# A nanobody on the strands of a DUF2141 protein

The surface covered by this nanobody was a group of β-strands and a short loop on a DUF2141 domain-containing protein from Persicobacter. It offered hydrophobic side chains, charged residues and a stretch of backbone available for hydrogen bonding. The binder met it mainly through CDR2, with help from CDR1, CDR3 and the framework.

Target sequence: MRTLITLILLSFACAAQAQSSLVVNVKGLSGPEGKVLFALFSTEEGFPKEWDKAYKQGNLSFSDGACRIVFDDLPEGTYAMMVAHDENDNGKIDTNFIGMPKEAVGISNYPKMGKPDFQKAKFTMNGQDKKTIEITVEKIFG

Starting nanobody: QVQLQESGGGLVQPGGSLRLSCAASGTIPPSNELGWYRQAPGKERELVASIISNWVSIYAESVEGRFTISRDNVKNTLYLQMNSLKPEDTAMYYCRDFNTGSWGQGTQVTVSS

Folding the sequences together gives this model.
């Protein structure tokens, strides 16, 4: 008596680690070097002033007036991003950064600086390999 | 004082690849910013890329997405994968810890036919 063993091949859909990479091309940085401050908000809460409520925040060194920031492994979702050029590394981000006339700032989906609004600034990450955005920083007073 | 030592430079043809390493003599906090600079003859040293931990990195526009910075926090080693190399990438490449101000001694990369 031959027992027919039907092997059900379960295709393991290895859940593609469909976390996306965000590439941010930053333009309008003045001077040959300095720090870029950033805050990546995943909800409207705290946007734009309370960077301690951002999903991610930090600073990185740059040179040459422009740079590319890469975030790896971002979950799917809605985000809004702010960038500032910190000529005097002060470490913390607060309302002074937005209201100070010396700092150059930029917001996602803002080709020209304007009143910060999360609904206008937002973009989505949907599990694609990579999303590229451009943020131009400019001095508020200039 | 943690010492930094670069390796992996050499002579390569245009379009080729190299992987640079920067080994630390001790533990570097993951929160430290580590980076690569380069200096071509007669030019000022320029930042190529830097990274904090393993989740955010920044690149100079001049490398045009051809380079990838990474780090191994267990081995305390920083890497730069350089692809599609061009003659203008020829330079001495230096590793830096931005938090301590430490520099490595450099490794030469030469891209020539």
């Amino acid at each position: 008596m031959r027992t027919l063993i039907t092997l059900i091949l379960l295709s393991f859909a290895c859940a593609a680690q469909a976390q996306s990479s965000l590439v941010v091309n930053v333009k309008g940085l003045s001077g040959p070097e300095g720090k870029v401050l950033f805050a990546l908000f995943s909800t409207e809460e705290g946007f734009p002033k309370e960077w301690d409520k951002a999903y991610k925040q930090g600073n990185l060194s740059f040179s040459d007036g422009a740079c590319r920031i890469v975030f790896d492994d971002l979950p799917e979702g809605t985000y809004a991003m702010m960038v500032a050029h910190d000529e005097n590394d002060n470490g913390k981000i607060d309302t002074n950064f937005i209201g100070m006339p010396k700092e150059a700032v930029g917001i996602s989906n803002y080709p020209k600086m304007g009143k910060p609004d999360f609904q206008k600034a937002k973009f989505t990450m949907n599990g694609q390999d990579k999303k590229t955005i451009e943020i131009t920083v400019e001095k508020i007073f200039g | 004082q943690v010492q930094l030592q670069e390796s992996g430079g050499g002579l390569v043809q245009p379009g080729g690849s190299l992987r640079l390493s920067c080994a630390a003599s001790g533990t570097i906090p993951p929160s430290n910013e580590l980076g690569w600079y380069r200096q071509a003859p007669g030019k000022e040293r320029e930042l190529v890329a830097s990274i904090i931990s393993n989740w955010v990195s920044i690149y100079a526009e001049s490398v045009e997405g051809r380079f990838t910075i990474s780090r191994d926090n267990v081995k305390n080693t920083l890497y730069l994968q350089m692809n599609s190399l061009k003659p203008e990438d020829t330079a001495m490449y230096y590793c830096r810890d931005f938090n301590t101000g430490s520099w490595g001694q450099g490794t030469q990369v030469t891209v020539s036919s």

All structures and outcomes here were predicted by computation, and none was tested experimentally. Numbering is sequential along each chain and follows no antibody scheme. Each trial made one or more replacements in the incumbent, the best design up to that point.

## The paired strands

Trial 1 looked at S57Y, and the prediction was greatly reduced binding. Binder S57, in CDR2, had formed a backbone-to-backbone hydrogen bond with target V70, but the tyrosine variant could not be placed reliably on the target. Tyrosine has the same backbone groups as serine, so the likely problem was a ring too bulky to let the strands meet. The starting design remained the incumbent.

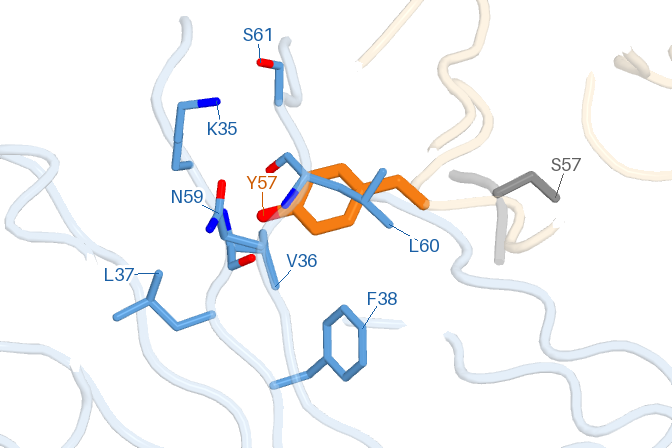
S57Y laid onto the earlier design's pose, with the old side chain gray, the new one orange and target residues, including V36, F38 and L60, blue. The close-ups each come from a single predicted structure, whose polar contacts are dashed; some don't hold up in repeat predictions, and the text doesn't count them.

In trial 2's variant, combining Y59F and F98I, predicted recognition of the target improved over the incumbent's. Binder F59 gave up a hydroxyl but kept the tyrosine's backbone hydrogen bond with target R68 and its packing against target V70. In CDR3, F98 had rested against target S61, whereas I98 only grazed target K35 and S61. Binder V56 also lost its contact with target L60. These changes did not explain the gain, and neither replacement could be credited separately. Both were carried forward.

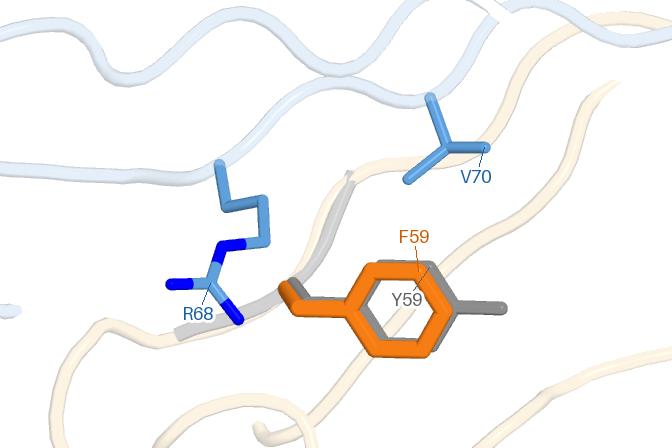
Y59F beside target R68 and V70.

## The CDR2 loop and neighbouring CDR1

Modelling in trial 3 suggested that, upon S53G, the binder gained affinity. Neither serine nor glycine at this CDR2 position had a steady contact with the target. Elsewhere, framework E46 no longer lay close to the like-charged target D64. Glycine permits backbone angles that other residues disfavour, so it may have let the loop settle more comfortably, perhaps easing that repulsion. G53 joined the incumbent.

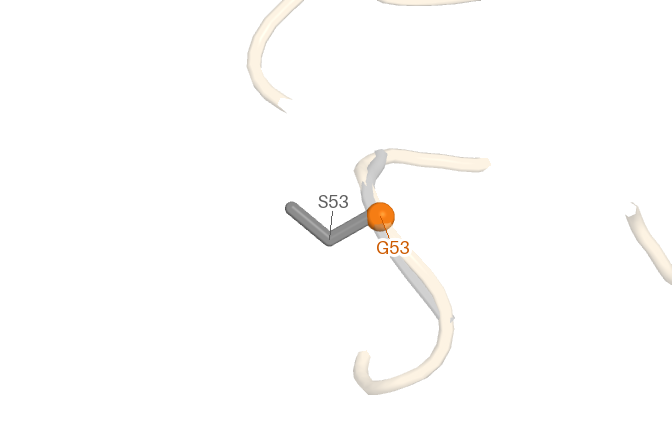
S53G, with no target residue near enough to be drawn.

Trial 4 examined I52R, which was predicted to enhance binding. Binder I52 had made a hydrophobic contact with target L60. Arginine instead lay against target N59 and hydrogen-bonded to both its backbone and its side chain. It also brought a positive charge near target K35, but the new polar contacts apparently outweighed that cost. R52 was kept.

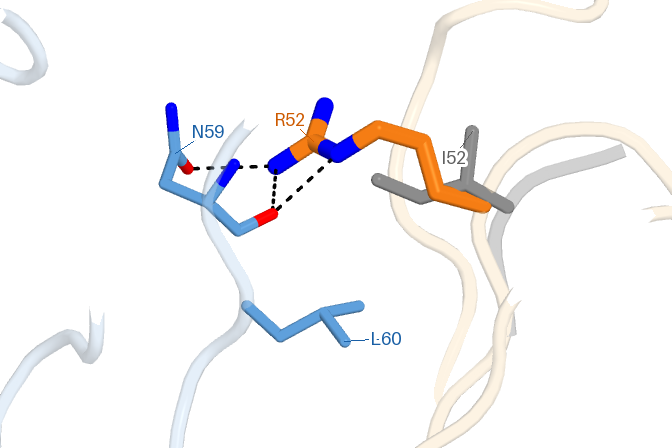
I52R beside target N59 and L60.

In the E33M variant of trial 5, predicted recognition was far poorer than the incumbent's. Binder E33, in CDR1, had formed a salt bridge with target K35, packed against target L60 and S61, and hydrogen-bonded to the backbone and side chain of that serine. With methionine, no dependable bound arrangement emerged. Methionine has similar reach but no carboxylate, which suggested that charge and hydrogen bonding mattered here. E33 stayed.

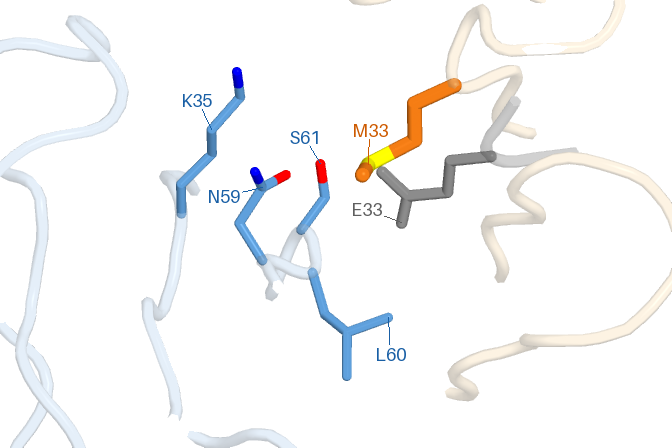
E33M among target K35, N59, L60 and S61.

Upon N54T in trial 6, the binder roughly retained its modelled affinity. Asparagine and threonine at this CDR2 position each only brushed target D72, so exchanging these small polar residues probably left little to gain or lose. The incumbent kept N54.

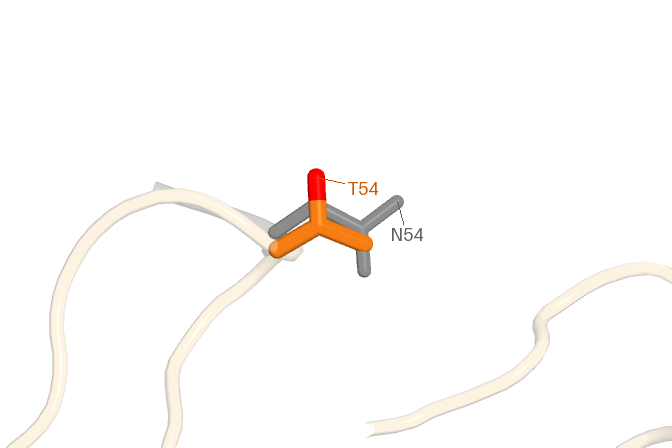
N54T, with no target residue close enough to appear.

Trial 7 looked at R52K, and predicted binding hardly changed. Lysine preserved the hydrogen bonds to target N59, shifted its packing from that residue to target L60, and avoided the close approach to target K35. Either long hydrogen-bond donor seemed able to serve here. With no clear gain, the incumbent kept R52.

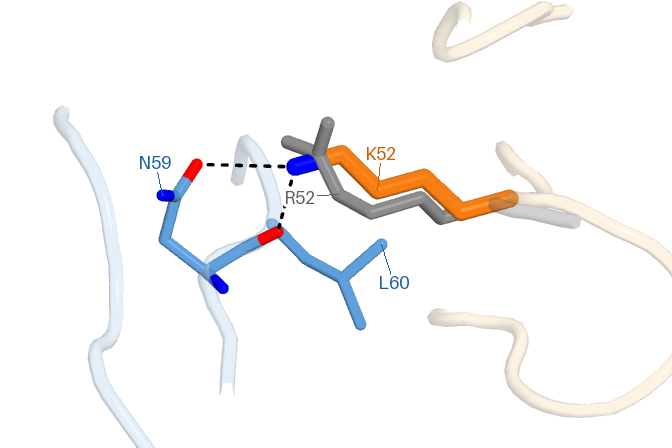
R52K next to target N59 and L60.

## The patch around target L60 and S61

In the I58Y variant of trial 8, computed recognition fell far below the incumbent's. Binder I58 sat between the CDR2 residues that paired with the target's backbone, its side chain nestled against target L60, S61, C67 and I69. The tyrosine variant had no trustworthy placement. A large ring with a polar tip probably could not fit this snug, largely hydrophobic site, and the replacement was dropped.

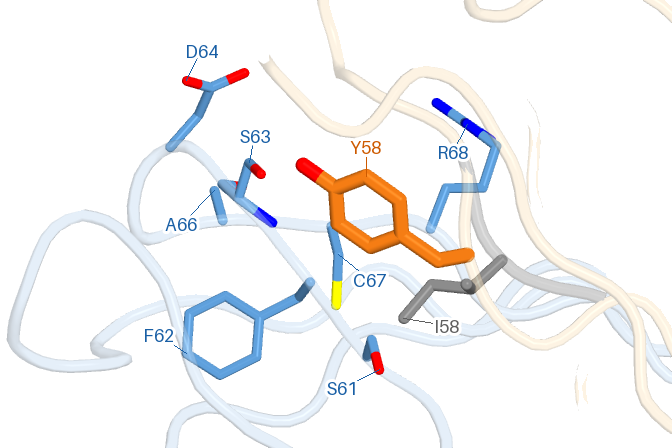
I58Y laid onto the earlier design's pose, near target S61, F62, C67 and R68.

Modelling in trial 9 suggested that, upon S50D and I58L together, the binder lost much of its affinity. Binder S50, in CDR2, had lightly touched target L60 and S61, residues that binder I58 also covered. The variant yielded no convincing complex. Burying a charge or reshaping the hydrophobic side chain could each have been costly, and this trial alone could not separate them. The pair was discarded.

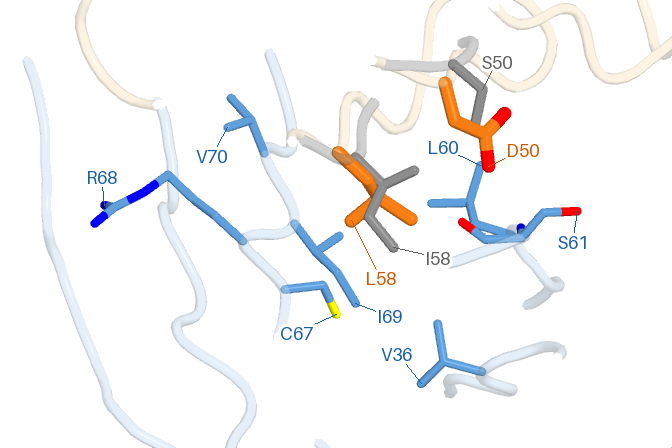
S50D and I58L laid onto the earlier design's pose, near target L60, S61, C67 and I69.

Trial 10 examined I58L alone, and the prediction was essentially unchanged binding. Leucine kept the isoleucine's packing partners and also reached target F62, while binder R52 stopped packing against target N59. This pointed to S50D, alone or in combination with leucine, as the trouble in trial 9, plausibly because aspartate lost access to water without gaining a charged partner. The incumbent retained I58.

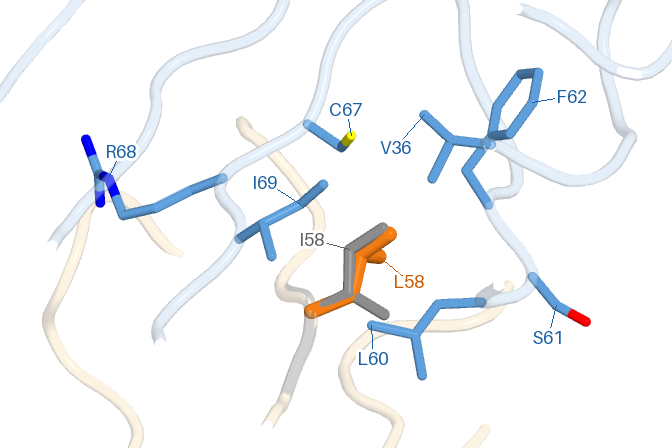
I58L among target L60, S61, F62, C67 and I69.

In trial 11's E33F variant, predicted recognition was much poorer than the incumbent's. No reliable binding geometry was found. Phenylalanine could supply neither the salt bridge to target K35 nor the side-chain hydrogen bonds to target S61. As with methionine, hydrophobic surface seemed a poor substitute for the carboxylate, and E33 remained.

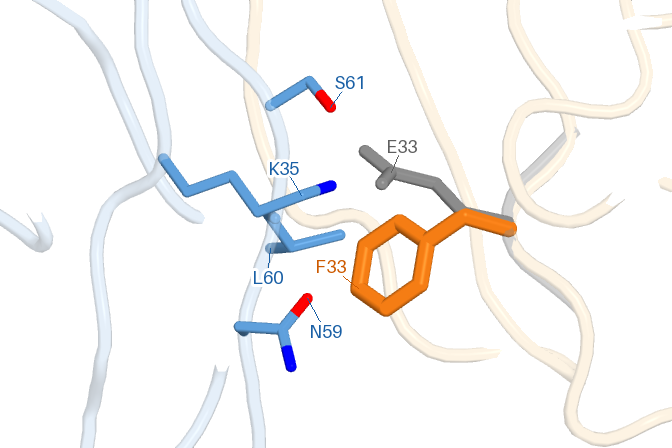
E33F laid onto the earlier design's pose, beside target K35, N59, L60 and S61.

Upon S50M and I58A in trial 12, modelled affinity dropped sharply. The binder's position on the target became uncertain. Alanine would remove most of the side chain that had packed against target L60, S61, C67 and I69, while methionine might crowd the space where serine had fitted. Neither replacement was tried alone, so the loss could not be assigned to either, and neither was kept.

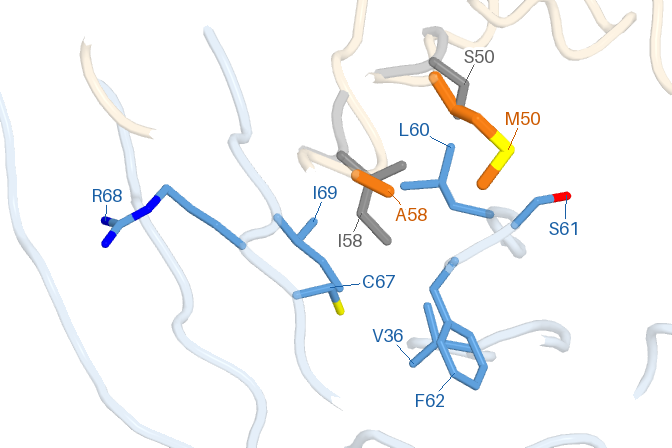
S50M and I58A laid onto the earlier design's pose, near target L60, S61, F62 and I69.

## The CDR2 tip and the CDR1 contact

Trial 13 looked at N54M, and the prediction was a large reduction in binding. Binder N54 had made only glancing contact with target D72, yet the methionine variant could not be positioned with confidence. That contact did not explain the loss. Since threonine had been tolerated, the loop may have preferred a small polar residue for its own shape. N54 stayed.

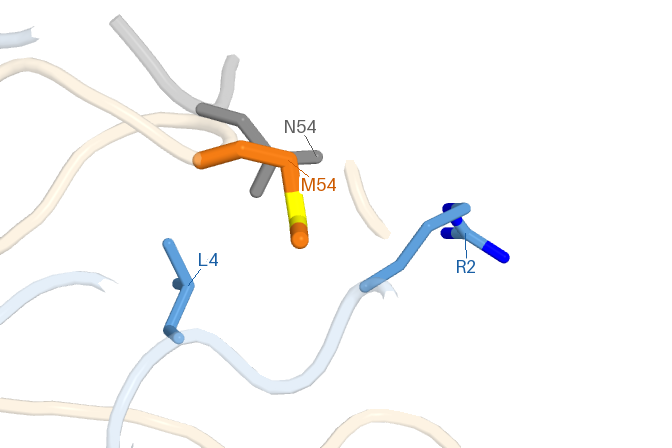
N54M with target R2 and L4.

In the W55L variant of trial 14, predicted recognition was poorer than the incumbent's. Binder W55 had spread its rings against target F38, K56 and F71. Leucine kept the backbone hydrogen bond with target D72 but packed against target D72 and D73 instead, and binder R52 lost its packing on target N59. The smaller side chain had apparently traded a well-matched, largely aromatic patch for acidic neighbours. W55 was retained.

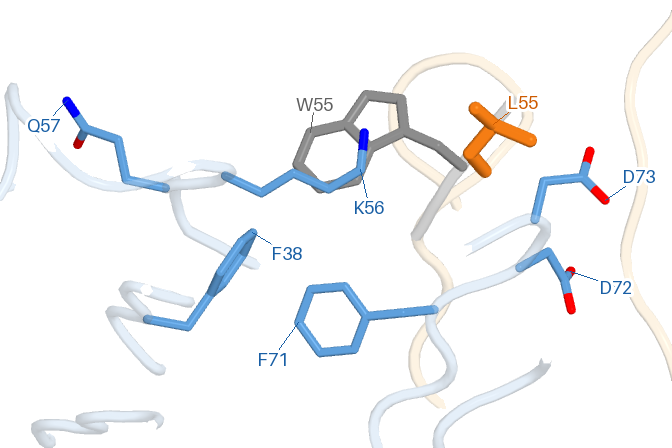
W55L among target F38, K56, F71, D72 and D73.

Modelling in trial 15 suggested that, upon E33Y, the binder lost a great deal of affinity. It had no well-defined place on the target. Tyrosine can hydrogen-bond, but its neutral hydroxyl on a rigid ring presumably could not reproduce the carboxylate's hold on target K35 and S61. The incumbent was unchanged.

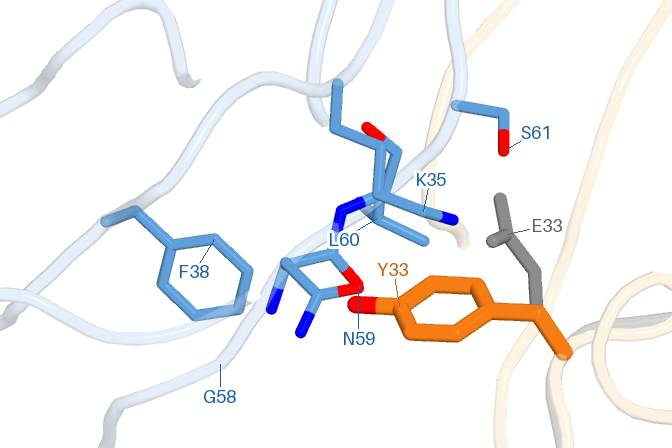
E33Y laid onto the earlier design's pose, near target K35, F38, L60 and S61.

## The interface as a whole

The best design was the one from trial 4, carrying I52R, S53G, Y59F and F98I. It was predicted to bind far better than the starting nanobody, with a confidently modelled interface in which binder V56 again touched target L60.

Final nanobody: QVQLQESGGGLVQPGGSLRLSCAASGTIPPSNELGWYRQAPGKERELVASIRGNWVSIFAESVEGRFTISRDNVKNTLYLQMNSLKPEDTAMYYCRDINTGSWGQGTQVTVSS

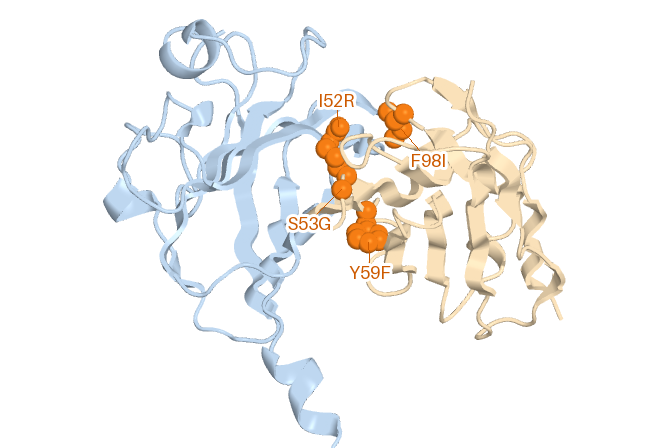
The whole final complex, with the target pale blue, the binder pale orange and side chains that differ from the start as orange spheres.

The predictions favoured a binder whose CDR2 paired with the target's backbone, joining binder W55, S57 and F59 to target D72, V70 and R68, respectively. Along that binder segment, they favoured a broad aromatic at 55, a small side chain at 57, and isoleucine or leucine at 58. Binder V56 and L47 added packing, and binder E61 formed a salt bridge with target K27, although these positions were never varied.

Nearby, the predictions favoured glutamate at binder position 33, facing target K35 and S61, and arginine or lysine at 52, reaching target N59. Glycine was preferred at binder position 53, while F59 and I98 were supported only as a pair. The binder changes they argued against were hydrophobic or aromatic residues at 33, tyrosine at 57 or 58, methionine at 54, leucine at 55, S50M combined with I58A and, probably, aspartate at 50.